Side-chain swaps in a minibinder for a bacterial B12-binding domain

Target, a bacterial B12-binding domain-containing protein: MRTTPPARSAPSSEPVAAIKVVLGKVSMDGHDRGVRVLARLLRDAGMEVVYLGKFLPHEALIEAAIQENAQVVGLSFLSGEHLPHTRRFAAALRSRGLTDVLLLVGGVIPRQDIPHLLEGGAGGVFVTGTPVEQVVGFIRDWVAAKEASG

Starting binder, 94 residues: GKRTFQVNIAEDVDDETGKLIFGVFAQDPDTDDMVDYVFEKDGDEIEYRVVSDSDSLKEYQEDLAEKIADRIKEAAENGEFDEDGQLKERIIIN

The predicted pose of the binder on its target:
Amino acid sequence: MRTTPPARSAPSSEPVAAIKVVLGKVSMDGHDRGVRVLARLLRDAGMEVVYLGKFLPHEALIEAAIQENAQVVGLSFLSGEHLPHTRRFAAALRSRGLTDVLLLVGGVIPRQDIPHLLEGGAGGVFVTGTPVEQVVGFIRDWVAAKEASG
Amino acid sequence: GKRTFQVNIAEDVDDETGKLIFGVFAQDPDTDDMVDYVFEKDGDEIEYRVVSDSDSLKEYQEDLAEKIADRIKEAAENGEFDEDGQLKERIIIN
């Protein structure tokens, strides 16, 4: 039987493999209600989400991302630790060869720090109050673009 | 030479044990070098573990932890942690 190439618009009705997201708090503040809510909302959007908890060493989160074959790793911050943690975490991702992983940073982030987080290796920054649809859309667009270039 | 650390301390309660714990972020303000600790207070005793660190700070970690433990005890006795478990000001430790 002769095959035809599938039209791009038609496959939107077929489920794509679930996007795998690993979330964690590598900061030493204990405030994780926001990231737990985000985890639930991303799951409602059809993503496979593992939230590892708080007080995490960077390597625990990186190992989880490897084990889950995650496309996205998210870090949540409240108390101003975001710049050094993001720079170190991004470097650790690169040193482990996880260059195909989207690093998201969110939480209570001063607007003047957003460019520094992006320069430090975050692929996206989402402050408190961002509608989840924007986060979901960003993740889906990144994964689609990655698969198209791949 | 001397080292100066900027230290954030956040009080929390371990969900499983109900014990007071303190998440600590210590940073050399001139670099990205850092040490993260979790302290656990049980009555008059306080213990810690290192959560993550820069290799450059390994020789300082124990002395710094002792100074941080003293500050935690003082802050707890004086009621200095707010409703979110935060201290109003960052701590400088030399």

The target site combines loops carrying M28, D29, H31, K54, F55, P57 and S79 with a helical stretch carrying E81, P84, H85, R87 and R88. The binder meets it mainly with its strands. All structures and binding effects here are computed predictions, not measurements. Each step alters the best design so far and is compared with it.

Q: Binder V24, on strand 2, only grazes target M28. What does V24I do?

A: The swap is predicted to be strongly deleterious, leaving no reliable binding pose. So faint a contact does not explain the loss.

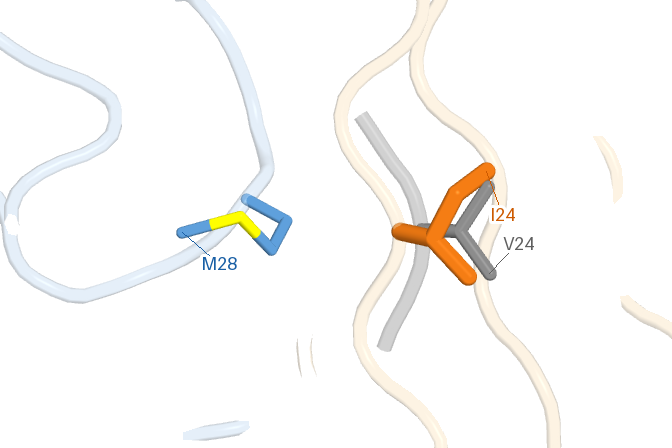
V24I near target M28, overlaid on the earlier pose, with the old side chain gray, the new one orange and the target blue. In every panel, a dashed line is a polar contact in that particular model; the discussion ignores those that don't recur across predictions.

Q: Binder N8 hydrogen-bonds to the backbone of target S79, V51 packs on target M28 and P57, and Q86 brushes target D29, H31 and S79. How do N8E, V51A and Q86R fare together?

A: They are predicted to be highly deleterious, and the binder's placement becomes uncertain. Lost hydrogen bonding or packing could be responsible, but this step cannot separate them.

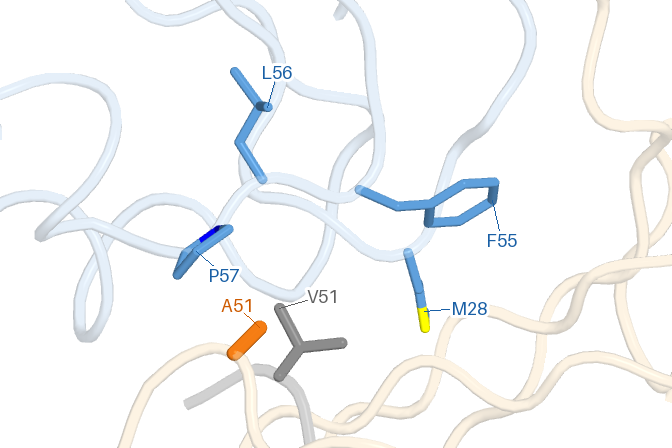
V51A with target M28, F55, L56 and P57.

Q: Binder Q27, on strand 2, hardly reaches target P84. What about Q27Y?

A: This is predicted to be beneficial, and Y27 is carried forward. It packs on target P84, probably because a flat aromatic ring sits well against proline.

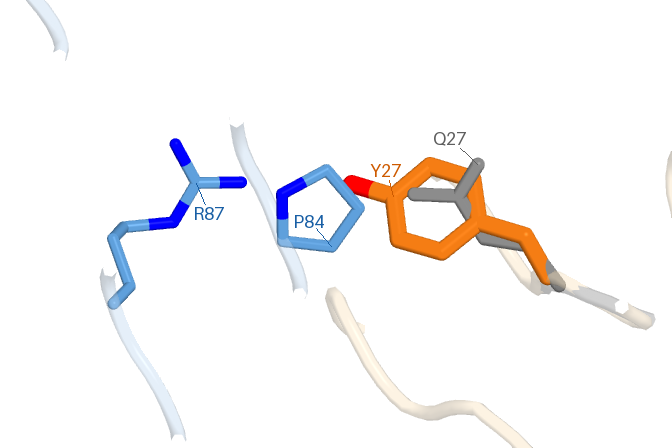
Q27Y with target P84 and R87.

Q: Binder F25, on strand 2, lies against target M28, E81, P84 and H85. What follows from F25Q?

A: A strongly deleterious effect is predicted, with no dependable pose. A flexible, polar glutamine probably cannot replace the broad ring that bridges the target's loop and helix.

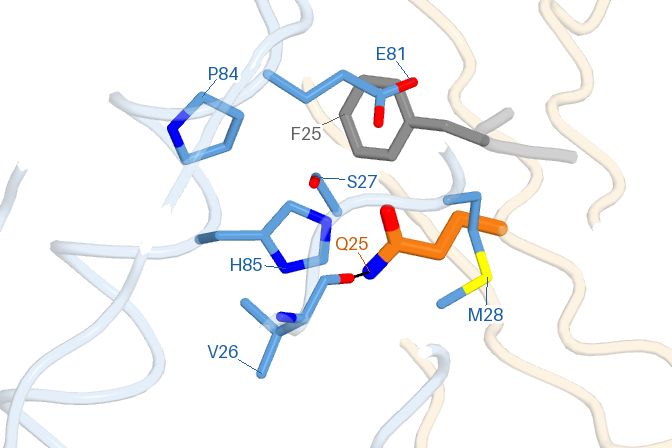
F25Q with target residues including M28, E81, P84 and H85.

Q: On strand 3, binder M34 packs on target H85 and R88, and D36 rests on target M28 near the like-charged E81. Binder Q86 skims target D29, H31 and S79. What do M34D, D36E and Q86E do?

A: The set is predicted to be very deleterious and fails to dock convincingly. Extra negative charge near target D29 and E81 may contribute, as may lost methionine packing.

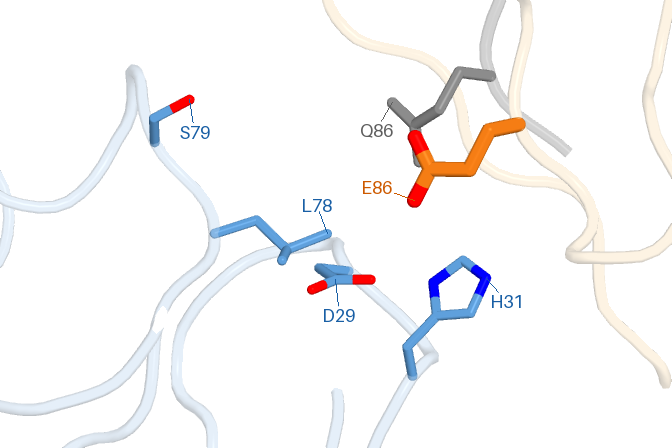
Q86E with target D29, H31, L78 and S79.

Q: Binder D12 and D32 form salt bridges with target K54 and R87, respectively, while R49 just touches target F55. What happens with D12E, D32N and R49G?

A: Together they are predicted to be severely deleterious, with no settled pose. Lengthening one acid and neutralizing the other could disturb both bridges, and glycine could loosen strand 4. The shares of blame are unknown.

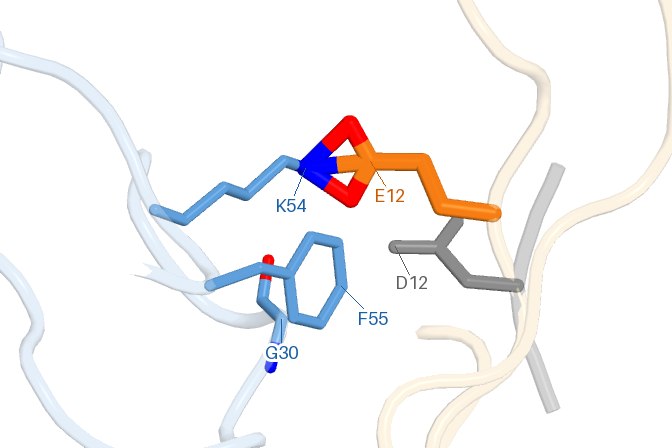
D12E with target G30, K54 and F55.

Q: Binder Y27 packs on target P84. What is the effect of Y27V?

A: It is predicted to be strongly deleterious, and the model cannot place the binder reliably. Valine is probably too short to cover the proline, suggesting that reach matters here as well as hydrophobicity.

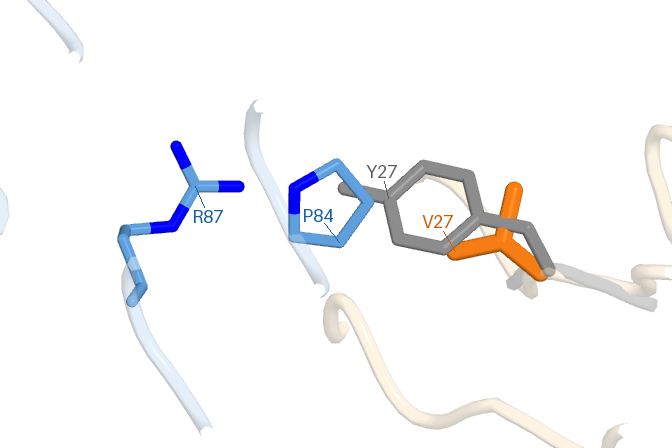
Y27V with target P84 and R87.

Q: Binder M34 sits against target H85 and R88. How does M34R fare?

A: The prediction is sharply deleterious, with no trustworthy pose. Arginine brings a positive charge beside target R88, a plausible source of repulsion where methionine offered nonpolar packing.

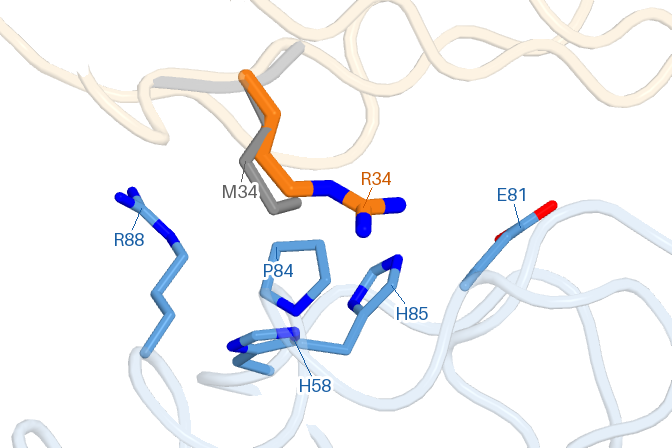
M34R overlaid on the earlier pose, with target H58, E81, P84, H85 and R88.

Q: Binder I21, on strand 2, packs on target F55. What does I21K do?

A: This swap is predicted to be highly deleterious, leaving the pose unresolved. The target's phenyl ring probably prefers a branched hydrocarbon to a flexible, charged lysine.

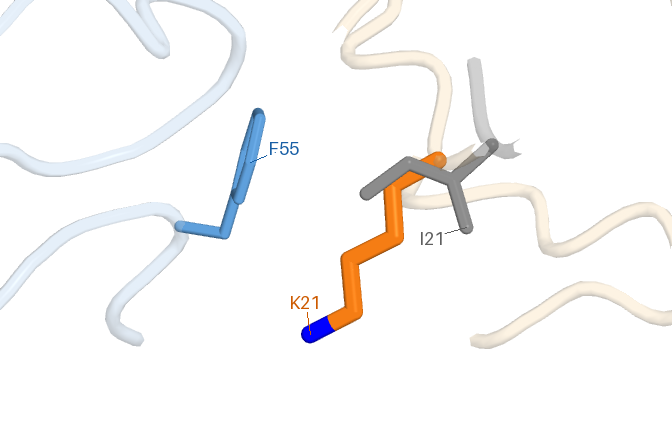
I21K with target F55.

Q: Binder M34 contacts target H85 and R88, R49 grazes target F55, and the loop residue D84 makes a backbone hydrogen bond with target H31. What about M34H, R49V and D84S?

A: The trio is predicted to be strongly deleterious, and no credible complex emerges. Histidine may be too polar for position 34, though either other swap could be at fault.

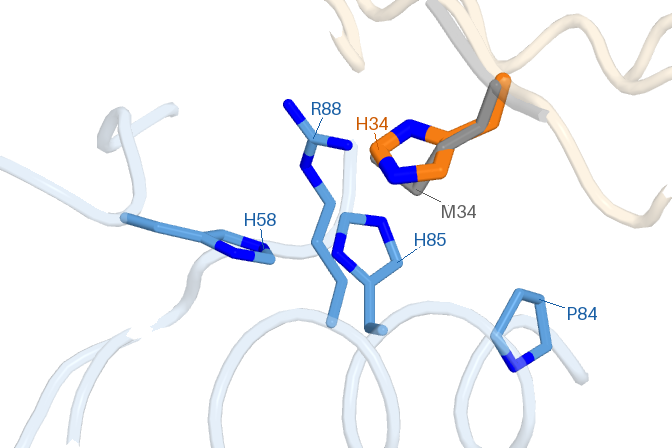
M34H overlaid on the earlier pose, with target H58, P84, H85 and R88.

Q: Binder D36 packs on target M28, close to target E81. What does D36E do alone?

A: It is predicted to be very deleterious, again without a reliable pose. The longer acid may crowd target M28 or push its charge toward E81. This swap could have been enough to undo the earlier set containing it.

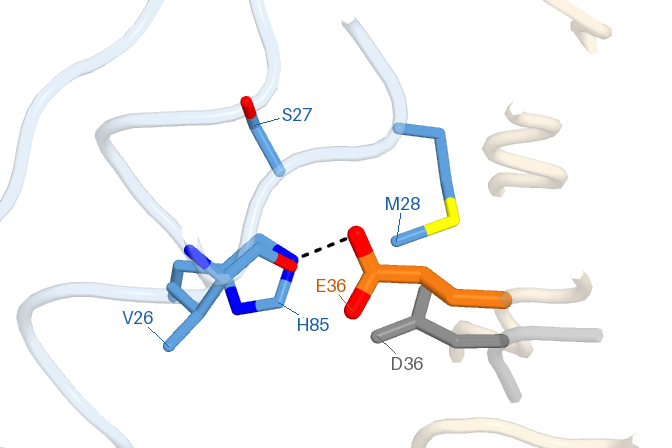
D36E with target V26, S27, M28 and H85.

Q: Binder M34 packs on target H85 and R88. What comes of M34F?

A: The swap is predicted to be strongly beneficial, and F34 is kept. It retains both contacts and adds target P84. A large nonpolar ring probably fills this helical surface better than methionine, without the charge or polarity of the other replacements.

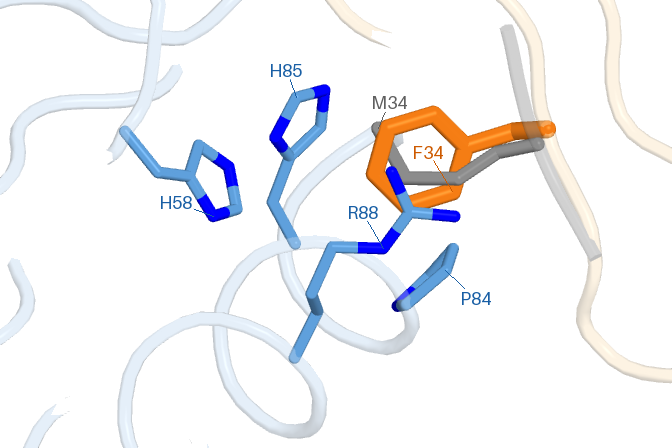
M34F with target H58, P84, H85 and R88.

Q: Binder A76, in helix 1, has no steady target contact. What does A76V change?

A: It is predicted to be neutral and is not kept. Valine makes no steady contact either, which probably explains the indifference.

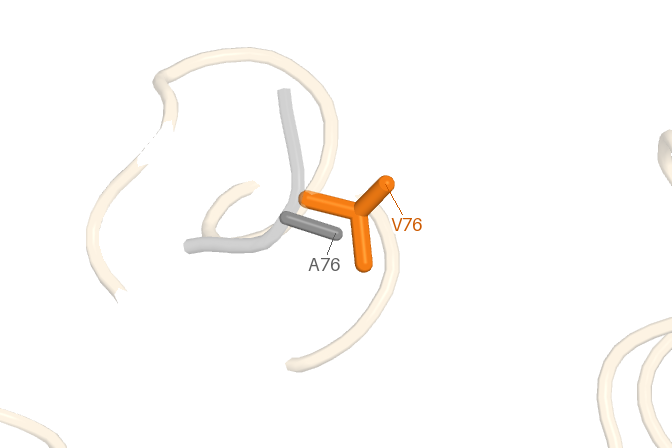
A76V, with no target residue close enough to draw.

Q: In the best design so far, binder F25 packs on target E81, P84 and H85, and S52 brushes target P57, H58 and R88. Binder Q86 now packs on target H31 and hydrogen-bonds to it and S79. How do F25Y, S52M and Q86K fare?

A: The combination is predicted to be beneficial, and all three are carried forward. Y25 packs on target M28, E81 and H85, M52 packs on target P57 and H58, and K86 keeps only the bond to target S79. Target R88 loses a hydrogen bond from binder S54 but gains a salt bridge with D33 and a bond to the backbone of F34. Keeping a ring at 25 while extending the packing at 52 may help, but no single swap can be credited.

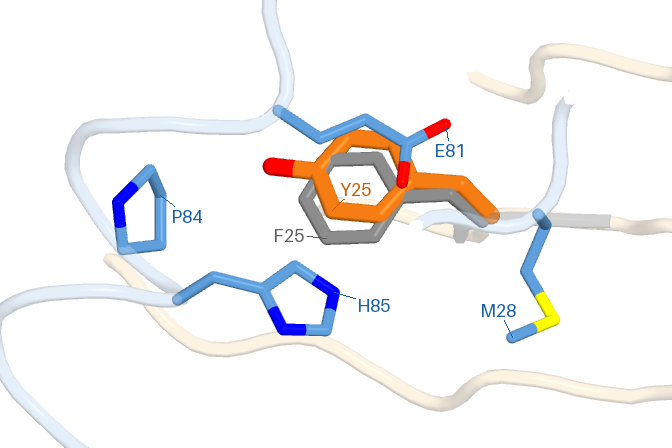
F25Y with target M28, E81, P84 and H85.

Q: Binder F34 packs on target P84, H85 and R88, with a backbone bond to R88. Binder V38 packs on target F55, and D84 now barely meets target H31. What do F34D, V38T and D84Y do?

A: They are predicted to be severely deleterious, with no stable placement. Two nonpolar contacts turn polar at once, a likely cause, although the bulky Y84 could also matter.

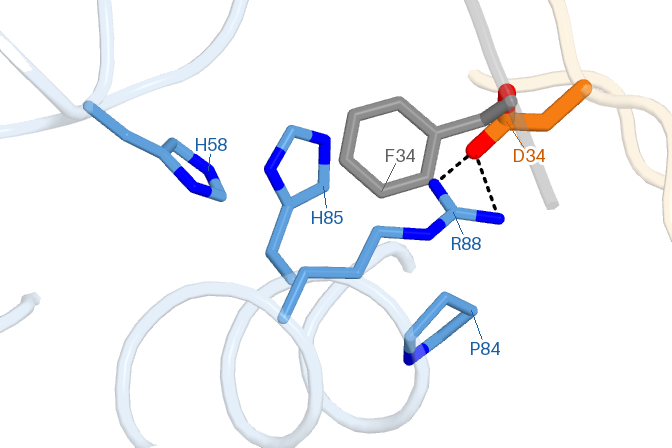
F34D with target H58, P84, H85 and R88.

Q: Binder D12, on strand 1, forms a salt bridge with target K54 and packs on F55. What about D12N?

A: A strongly deleterious effect is predicted. N12 merely grazes target D29, G30 and K54, and the bonds from binder D33 and F34 to target R88 also vanish. Asparagine is similar in size, so the missing charge is the likely cause.

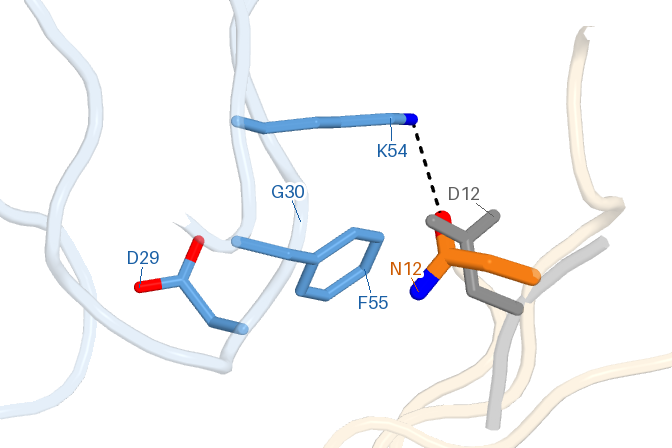
D12N with target D29, G30, K54 and F55.

Q: Binder V51, on strand 4, packs on target M28, L56 and P57. What does V51A do alone?

A: It is predicted to be highly deleterious. A51 keeps only a faint touch on target P57, probably leaving a gap in this hydrophobic patch.

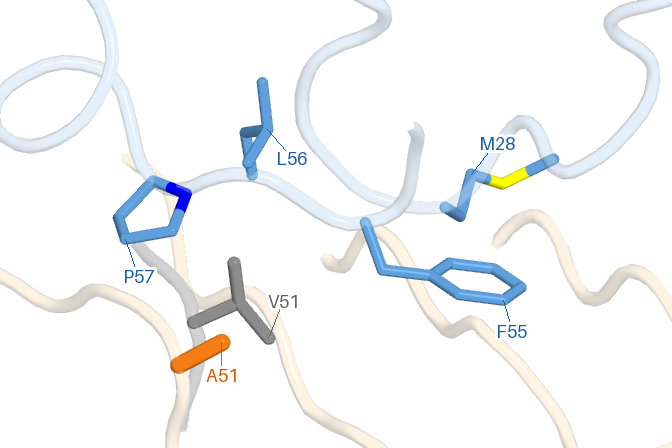
V51A with target M28, F55, L56 and P57.

The best design overall carries F25Y, Q27Y, M34F, S52M and Q86K. It is predicted to be far better than the start, with a confidently modelled interface.

Its sequence: GKRTFQVNIAEDVDDETGKLIFGVYAYDPDTDDFVDYVFEKDGDEIEYRVVMDSDSLKEYQEDLAEKIADRIKEAAENGEFDEDGKLKERIIIN

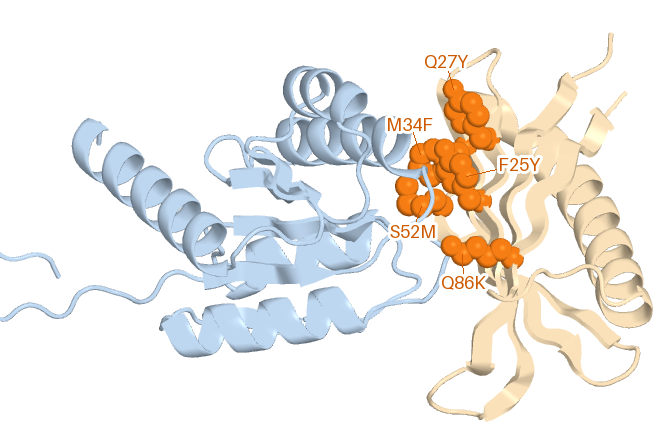
The final complex, with the target pale blue, the binder pale orange and the changed side chains as orange spheres.

For this target, the predictions favor aromatic rings at binder positions 25, 27 and 34, covering target M28 and the helical face around P84, H85 and R88. On the loop side they favor hydrophobic residues: I21 against target F55, and V51 against target M28, L56 and P57. Binder V38 and M52 extend that packing, though neither was tested alone.

Around this core, the predictions favor aspartate at binder 12, paired with target K54, and the short aspartate at 36, near target E81. Binder D32 and D33 pair with target R87 and R88, although their separate contributions are unknown. The changes to avoid are shrinking the packing residues, making them polar or charged, neutralizing D12, and assuming that an extra methylene is harmless at 24 or 36.